# Designing a nanobody against a methyl-accepting chemotaxis protein

The target is a methyl-accepting chemotaxis protein from Pseudomonadota, possibly just one domain of it: MPNETIRVNLVNAINEMNKLLEVCNDENQKFEIRIKIRELFQRLDRVIVATLDSGTPEFAEAIESLKSLTAKAIEAKQSLDKVAETINKAAEAIGKVEKLVKNVVGVLAIL

The starting binder is a nanobody (VHH): DVQLQASGGGSVQAGGSLRLSCVASQNVNIFFYVGWYRQVPGSQRERVALIMDDEIRYAGSVEGRFTISRDNAKNSIYLQMNNLKPEDSAVYYCRADDYFSYWGQGTQVTVSS

Folding the sequences together gives this model.
Amino acid sequence: MPNETIRVNLVNAINEMNKLLEVCNDENQKFEIRIKIRELFQRLDRVIVATLDSGTPEFAEAIESLKSLTAKAIEAKQSLDKVAETINKAAEAIGKVEKLVKNVVGVLAIL
Amino acid sequence: DVQLQASGGGSVQAGGSLRLSCVASQNVNIFFYVGWYRQVPGSQRERVALIMDDEIRYAGSVEGRFTISRDNAKNSIYLQMNNLKPEDSAVYYCRADDYFSYWGQGTQVTVSS
């Protein structure tokens, strides 16, 4: 259940980033978007195999950050001057998901 | 578990050259992202060069001077650094990604004027 919640939000973010990539005209920004999409997929694969606790602040922060990224990517398709902010939001969301899966691994290592 | 071993750092005079090597414990053709990063103490690690989806990108500060490459037969990733400047002094880290990110331990590059 918790893994499905994170997975859905990651997939939504990836889908909207792919749609943004289709309309972006700047070659450097397109390349950065492709990097972020790959990094989001990388976190998706780790989330699938992780044991997650939906009651933690890290979980809530990851969800909120992924939803914010999704919303920004949708907005950026309407206003391409927001692509740079979307790339920054993607980096933030990736960091929140990484913190989530890293904390789970750290807890298990202690036990 | 993938391990990356970086080497080839050292001290060189400005204008000189160094070649960094990064040997992987697995075949490097399984990675769709390979890159070199550098870090000066107290700063964030910055991306210097990468290969992704057969595209190569460089940081603007090194474009024309550095060349990233990979050799699948030797399971290796290289960074050829020419016309080195003092601001290139840093610890250089290789990175390779499949579904996870793997980092080398770093190799020190020191460029004196």
């Amino acid at each position: 259940m918790p893994n499905e919640t994170i997975r859905v939000n990651l997939v939504n973010a990836i889908n909207e980033m792919n749609k943004l990539l289709e309309v972006c005209n700047d070659e450097n920004q397109k390349f950065e978007i492709r990097i972020k999409i790959r990094e989001l997929f990388q976190r998706l694969d780790r989330v699938i195999v992780a044991t997650l606790d939906s009651g933690t602040p890290e979980f809530a922060e990851a969800i909120e950050s992924l939803k914010s990224l999704t919303a920004k990517a949708i907005e950026a398709k309407q206003s391409l001057d927001k692509v740079a902010e979307t790339i920054n939001k993607a980096a933030e969301a990736i960091g929140k998901v990484e913190k989530l899966v890293k904390n789970v691994v750290g807890v298990l290592a202690i036990l | 578990d993938v391990q990356l071993q970086a080497s080839g750092g050292g001290s060189v005079q400005a204008g000189g050259s160094l070649r960094l090597s990064c040997v992987a414990s697995q075949n490097v053709n399984i990675f769709f992202y390979v890159g070199w990063y550098r870090q000066v103490p107290g700063s964030q690690r910055e991306r210097v060069a990468l290969i992704m989806d057969d595209e190569i990108r460089y940081a603007g500060s090194v474009e024309g001077r550095f060349t990233i490459s990979r050799d699948n037969a030797k399971n290796s990733i290289y960074l050829q650094m020419n016309n080195l400047k003092p601001e290139d002094s840093a610890v250089y880290y290789c990175r390779a990604d499949d579904y996870f990110s793997y980092w080398g331990q770093g190799t020190q590059v020191t460029v004196s004027s």

The site is a mostly helical target surface, with nonpolar residues (Phe31, Ile35, Val101), acidic ones (Glu32, Glu39, Glu98), basic ones (Arg34, Arg38, Arg43, Arg46, Lys102) and the polar Gln42. All structures and binding outcomes here are computed, not measured.

Each round mutates the baseline, the best binder so far. Numbering runs sequentially along each chain rather than following an antibody scheme.

## Round 1

The starting binder has no reliable modelled pose, so its contacts are unknown. In CDR2, methionine 52 becomes tyrosine. Does binding go up, go down or stay flat?

Prediction: Flat. The pose remains uncertain with the aromatic ring in place, and the baseline stands.

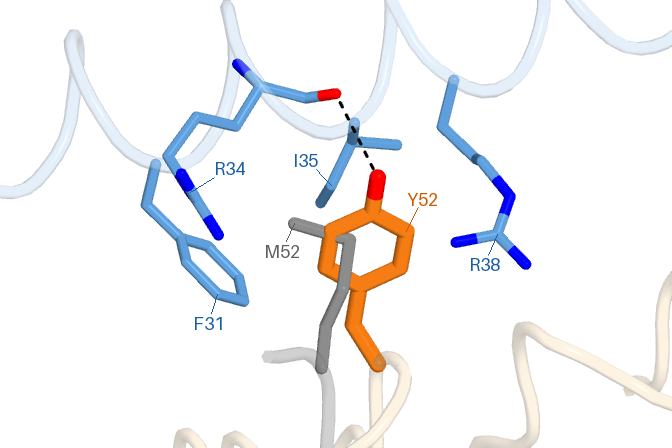
Methionine 52 to tyrosine near target Phe31, Arg34, Ile35 and Arg38, with the old side chain gray, the new one orange and target residues blue. Dashes in these pictures mark polar contacts in a single prediction; some don't hold up in repeat predictions, and the text doesn't count them.

## Round 2

Leucine 50 in CDR2 becomes isoleucine, and aspartate 97 in CDR3 becomes serine. Neither has known contacts. True or false: binding changes very little.

Prediction: False; binding deteriorates. Without a trustworthy pose, neither the altered branching nor the lost charge can be blamed. Both mutations are dropped.

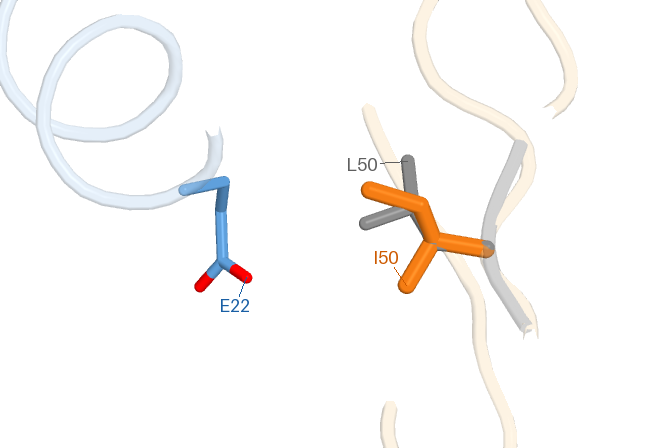
Leucine 50 to isoleucine near target Glu22, with the old binder laid onto the new pose.

## Round 3

Aspartate 53 in CDR2 becomes tryptophan, and phenylalanine 100 in CDR3 becomes leucine, again with no known contacts. Does this improve or worsen binding?

Prediction: It worsens it. The binder's placement is still unresolved, leaving the loss unexplained, and the pair is discarded.

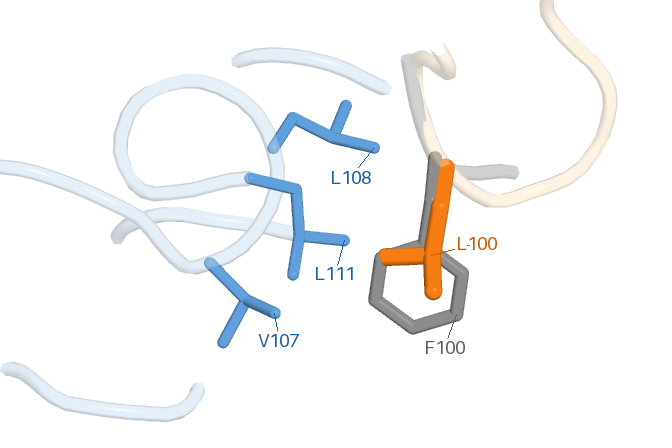
Phenylalanine 100 to leucine near target Val107, Leu108 and Leu111, with the old binder laid onto the new pose.

## Round 4

Glutamate 55 in CDR2, whose partners are unknown, becomes arginine. Is that a gain, a loss or a wash?

Prediction: A loss. A positive charge here may suit an arginine-rich site poorly, though no reliable pose confirms this. Glu55 stays.

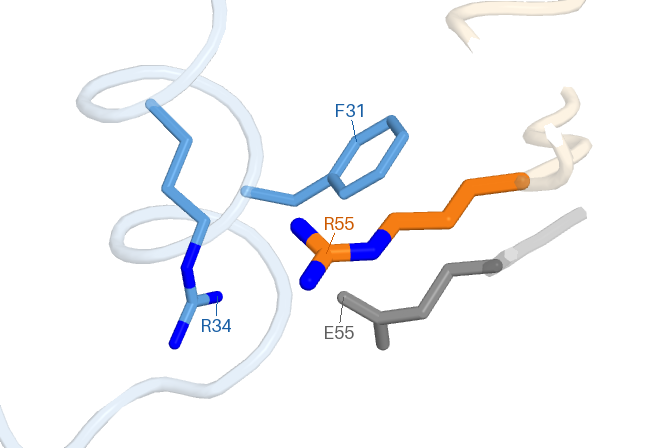
Glutamate 55 to arginine near target Phe31 and Arg34.

## Round 5

Consider aspartate 97 to tyrosine, still without known contacts. Is it worth making?

Prediction: Probably not; binding is expected to fall. The pose stays uncertain, but both variants lacking Asp97 have now lost ground, hinting that the small acid is useful. It is retained.

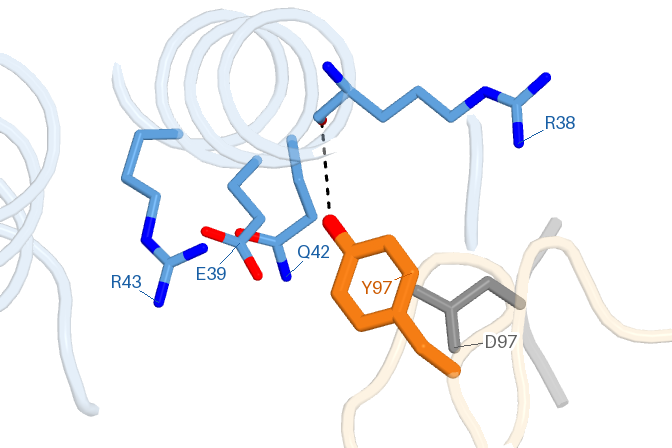
Aspartate 97 to tyrosine near target Arg38, Glu39, Gln42 and Arg43.

## Round 6

Aspartate 98 in CDR3, also without established partners, becomes arginine. Is binding up, down or flat?

Prediction: Up, and the model now places the binder with confidence. Arg98 only grazes target Gln42, which does not explain the gain. Removing an acid beside Asp97 might help the loop settle. Arg98 joins the baseline.

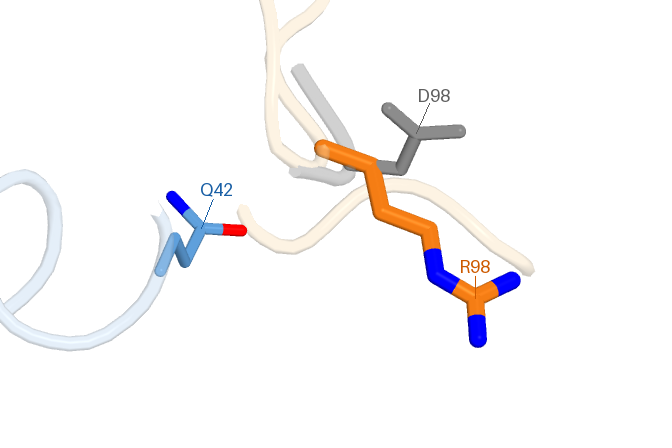
Aspartate 98 to arginine near target Gln42, with the old binder laid onto the new pose.

## Round 7

Binder Glu55 rests against target Phe31 and forms a salt bridge with Arg34. True or false: glutamate 55 to isoleucine changes binding very little.

Prediction: True. Ile55 keeps the Phe31 contact and gives up the bridge. Taken with round 4, this suggests that the position can spare its negative charge but tolerates a positive one poorly. The baseline is unchanged.

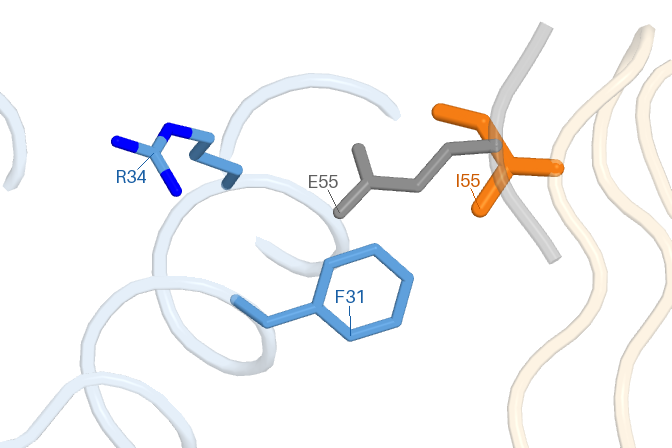
Glutamate 55 to isoleucine near target Phe31 and Arg34.

## Round 8

Binder Arg57 in CDR2 hydrogen-bonds to target Asn28 and touches Phe31, while Phe100 lies against target Glu98, Val101 and Lys102. Do arginine 57 to asparagine and phenylalanine 100 to leucine improve or worsen binding?

Prediction: Neither; the pair looks neutral. Asn57 retains Phe31 but loses Asn28, and Leu100 loses only Val101. The binder's framework Arg47 now contacts both Asn28 and Phe31, perhaps compensating. Neither mutation is kept.

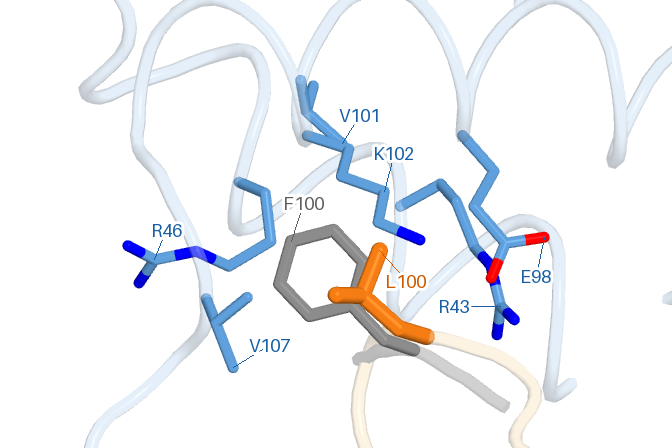
Phenylalanine 100 to leucine near target Arg43, Arg46, Glu98, Val101 and Lys102.

## Round 9

Binder Tyr33 in CDR1 packs against target Ile35 and Glu39 and hydrogen-bonds to the latter. Phe100 still meets target Glu98, Val101 and Lys102. Are tyrosine 33 to tryptophan and phenylalanine 100 to tyrosine together a gain, a loss or a wash?

Prediction: A loss, and the pose becomes unreliable. Both side chains grow, so crowding is plausible, but their effects cannot be separated. The baseline holds.

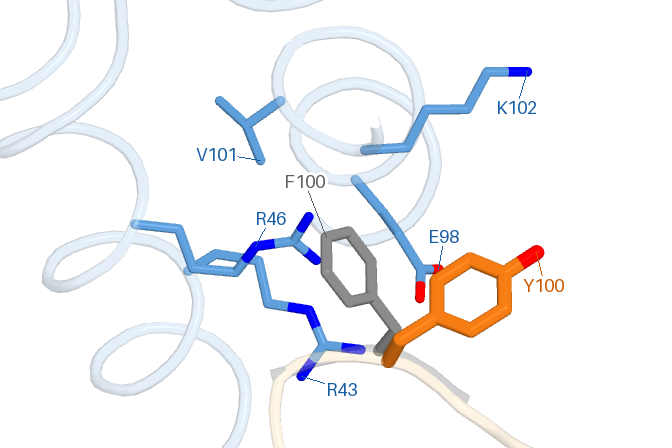
Phenylalanine 100 to tyrosine near target Arg43, Arg46, Glu98, Val101 and Lys102.

## Round 10

With binder Tyr33 lying against target Ile35 and Glu39, is tyrosine 33 to arginine worth making?

Prediction: Probably not; binding is expected to fall, and no dependable pose remains. Arginine could in principle pair with Glu39, but tyrosine's particular size and shape may matter more beside Ile35. Tyr33 stays.

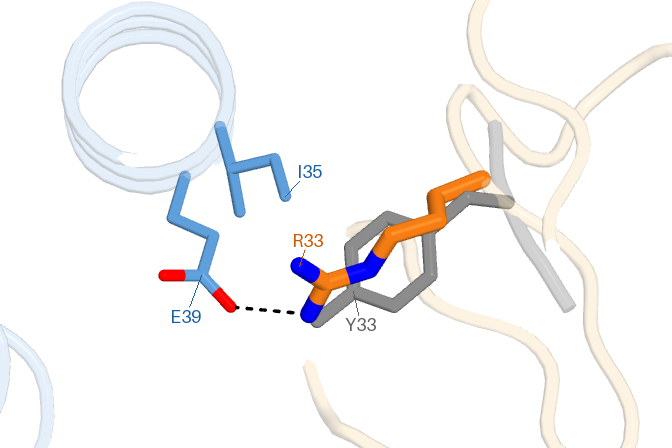
Tyrosine 33 to arginine near target Ile35 and Glu39.

## Round 11

Binder Asp97 forms a salt bridge with target Arg43 while sitting near the like-charged Glu39, and Arg98 brushes Gln42. After aspartate 97 to asparagine and arginine 98 to asparagine, is binding up, down or flat?

Prediction: Down, with the pose again in doubt. Neutral Asn97 cannot form the bridge, a reason that fits the earlier serine and tyrosine variants. Losing Arg98 may also contribute. Both mutations are dropped.

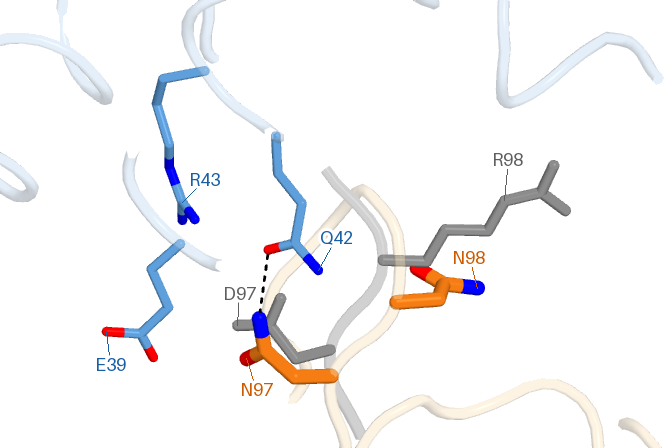
Aspartate 97 and arginine 98 to asparagine near target Glu39, Gln42 and Arg43.

## Round 12

Binder Tyr99 in CDR3 makes backbone hydrogen bonds to target Gln42 and Arg43, and packs against Gln42, Asp45 and Arg46. True or false: tyrosine 99 to isoleucine changes binding very little.

Prediction: False; binding deteriorates and the placement becomes uncertain. A branched, purely nonpolar side chain probably suits this polar patch poorly. The baseline keeps Tyr99.

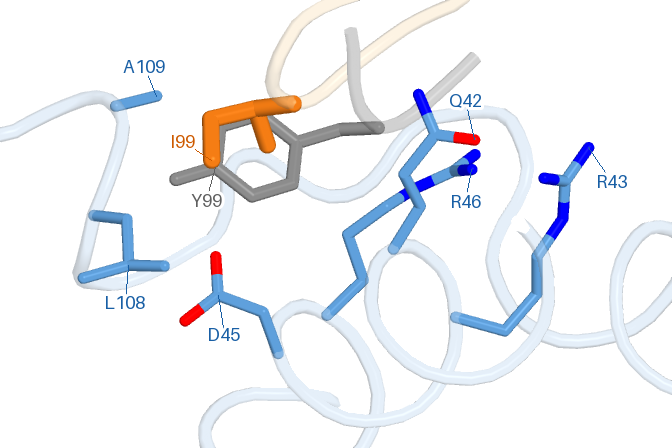
Tyrosine 99 to isoleucine near target Gln42, Arg43, Asp45 and Arg46.

## Round 13

Binder Met52 touches target Phe31, Ile35 and Arg38, while Tyr99 engages Gln42, Arg43, Asp45 and Arg46. Do methionine 52 to phenylalanine and tyrosine 99 to aspartate improve or worsen binding?

Prediction: They improve it greatly. Phe52 keeps methionine's partners and adds target Arg34. Asp99 gives up Gln42 and Asp45, but keeps the backbone bond to Arg43 and forms a salt bridge with Arg46. Binder Tyr33 loses its contact with Glu39.

Fuller packing and better charge pairing are both plausible causes, and neither mutation is tested alone. Both enter the baseline.

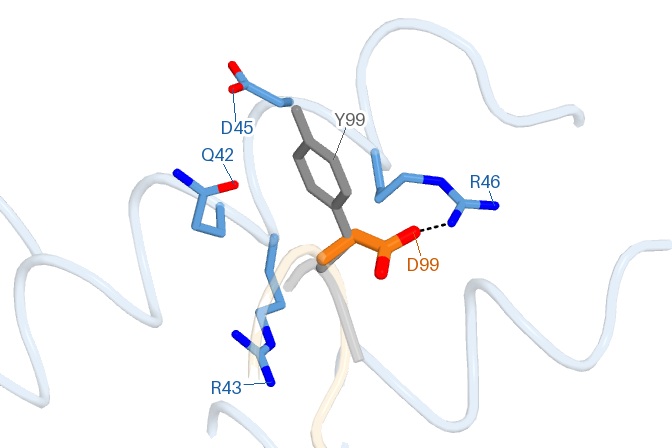
Tyrosine 99 to aspartate near target Gln42, Arg43, Asp45 and Arg46.

## Round 14

Binder Asp53 forms a salt bridge with target Arg38, and Phe100 now lies against target Arg46, Glu98, Val101 and Lys102. Are aspartate 53 to glutamate and phenylalanine 100 to valine a gain, a loss or a wash?

Prediction: A gain. Glu53 preserves the bridge, while Val100 touches only Glu98. Binder Ser101 loses a hydrogen bond to target Arg43, and binder Arg95 comes close to that same positive residue. These contacts do not explain the improvement, though a longer acid or a less crowded loop might. Both mutations are carried forward.

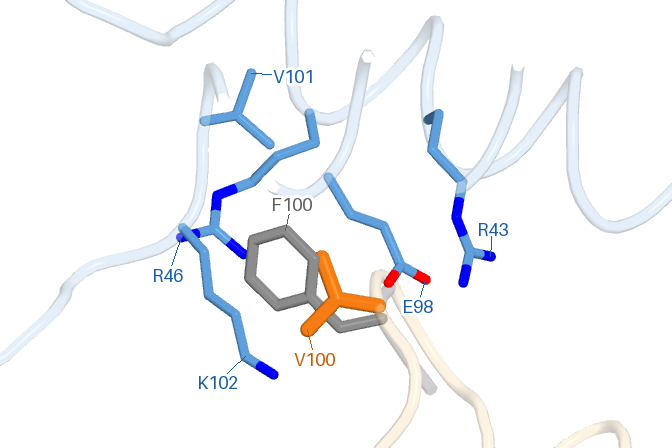
Phenylalanine 100 to valine near target Arg43, Arg46, Glu98, Val101 and Lys102.

## Round 15

Binder Phe32 in CDR1 packs against target Arg38, Glu39 and Gln42, and Val100 against Glu98. Are phenylalanine 32 to tyrosine and valine 100 to glycine worth making?

Prediction: Probably not; binding is expected to fall. Tyr32 keeps its neighbors and adds a hydrogen bond to target Arg43, but binder Asp99 loses its backbone bond to that residue. Gly100 only skims Arg43 and Glu98. Glycine may loosen the loop, or the new hydroxyl may compete for Arg43. Neither is adopted.

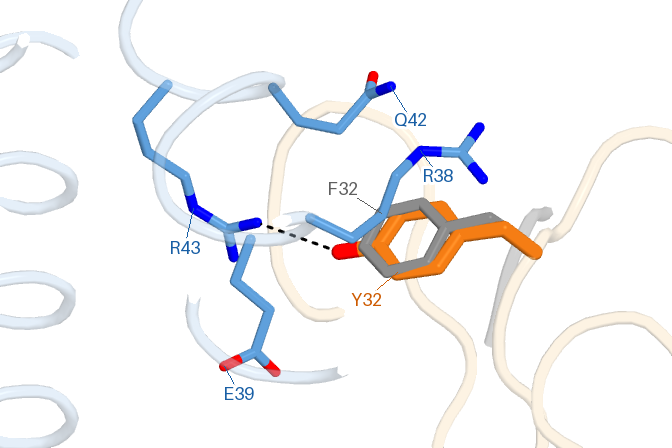
Phenylalanine 32 to tyrosine near target Arg38, Glu39, Gln42 and Arg43.

## Round 16

Binder Phe32 still meets target Arg38, Glu39 and Gln42. After phenylalanine 32 to isoleucine, is binding up, down or flat?

Prediction: Down. Ile32 touches the same residues, binder Tyr33 regains target Glu39, Glu53 adds a bridge to Arg34, and Arg95 moves away from Arg43. The contacts therefore do not account for the loss. Phenylalanine's flat ring may simply fit better, and it stays.

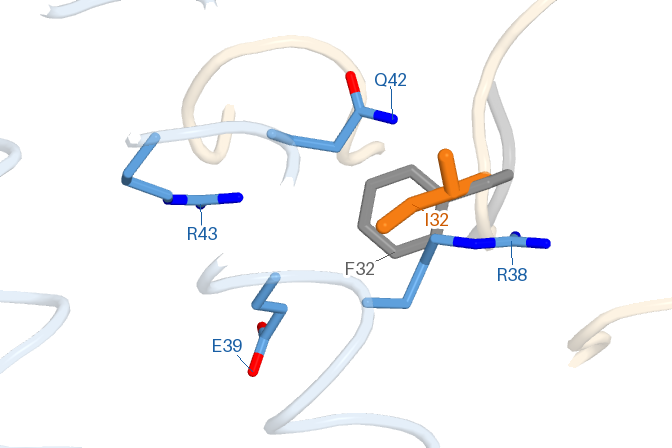
Phenylalanine 32 to isoleucine near target Arg38, Glu39, Gln42 and Arg43.

## The best design

The round 14 binder is the best overall, with a confidently modelled interface and far better predicted binding than the start. It carries Phe52, Glu53, Arg98, Asp99 and Val100.

Its sequence is: DVQLQASGGGSVQAGGSLRLSCVASQNVNIFFYVGWYRQVPGSQRERVALIFEDEIRYAGSVEGRFTISRDNAKNSIYLQMNNLKPEDSAVYYCRADRDVSYWGQGTQVTVSS

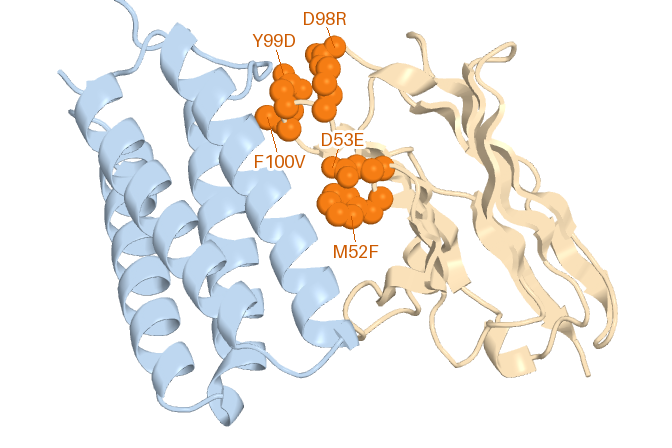
The final complex, with the target pale blue, the binder pale orange and side chains that differ from the start as orange spheres.

## What this target wants

The predictions favor nonpolar packing around target Phe31 and Ile35, supplied by binder Leu50, Phe52 and Tyr33, with Phe32 lying across target Arg38, Glu39 and Gln42.

They also favor acids facing the target's arginines: binder Glu53 with Arg38, Asp97 with Arg43 and Asp99 with Arg46. Glu55 pairs with Arg34, although isoleucine does about as well. In return, binder Arg47 and Arg95 pair with target Glu32 and Glu39, while Val100 and Ser101 meet Glu98. Binder Arg98 is favored despite making little contact. The residues at 52, 53, 99 and 100 earn their places only in pairs, so their individual value is uncertain.

The predictions argue against arginine at binder position 33 or 55, isoleucine at 32 or 99, and giving up the acid at 97. They also warn against judging by contacts alone, since a variant can add hydrogen bonds or salt bridges and still fare worse.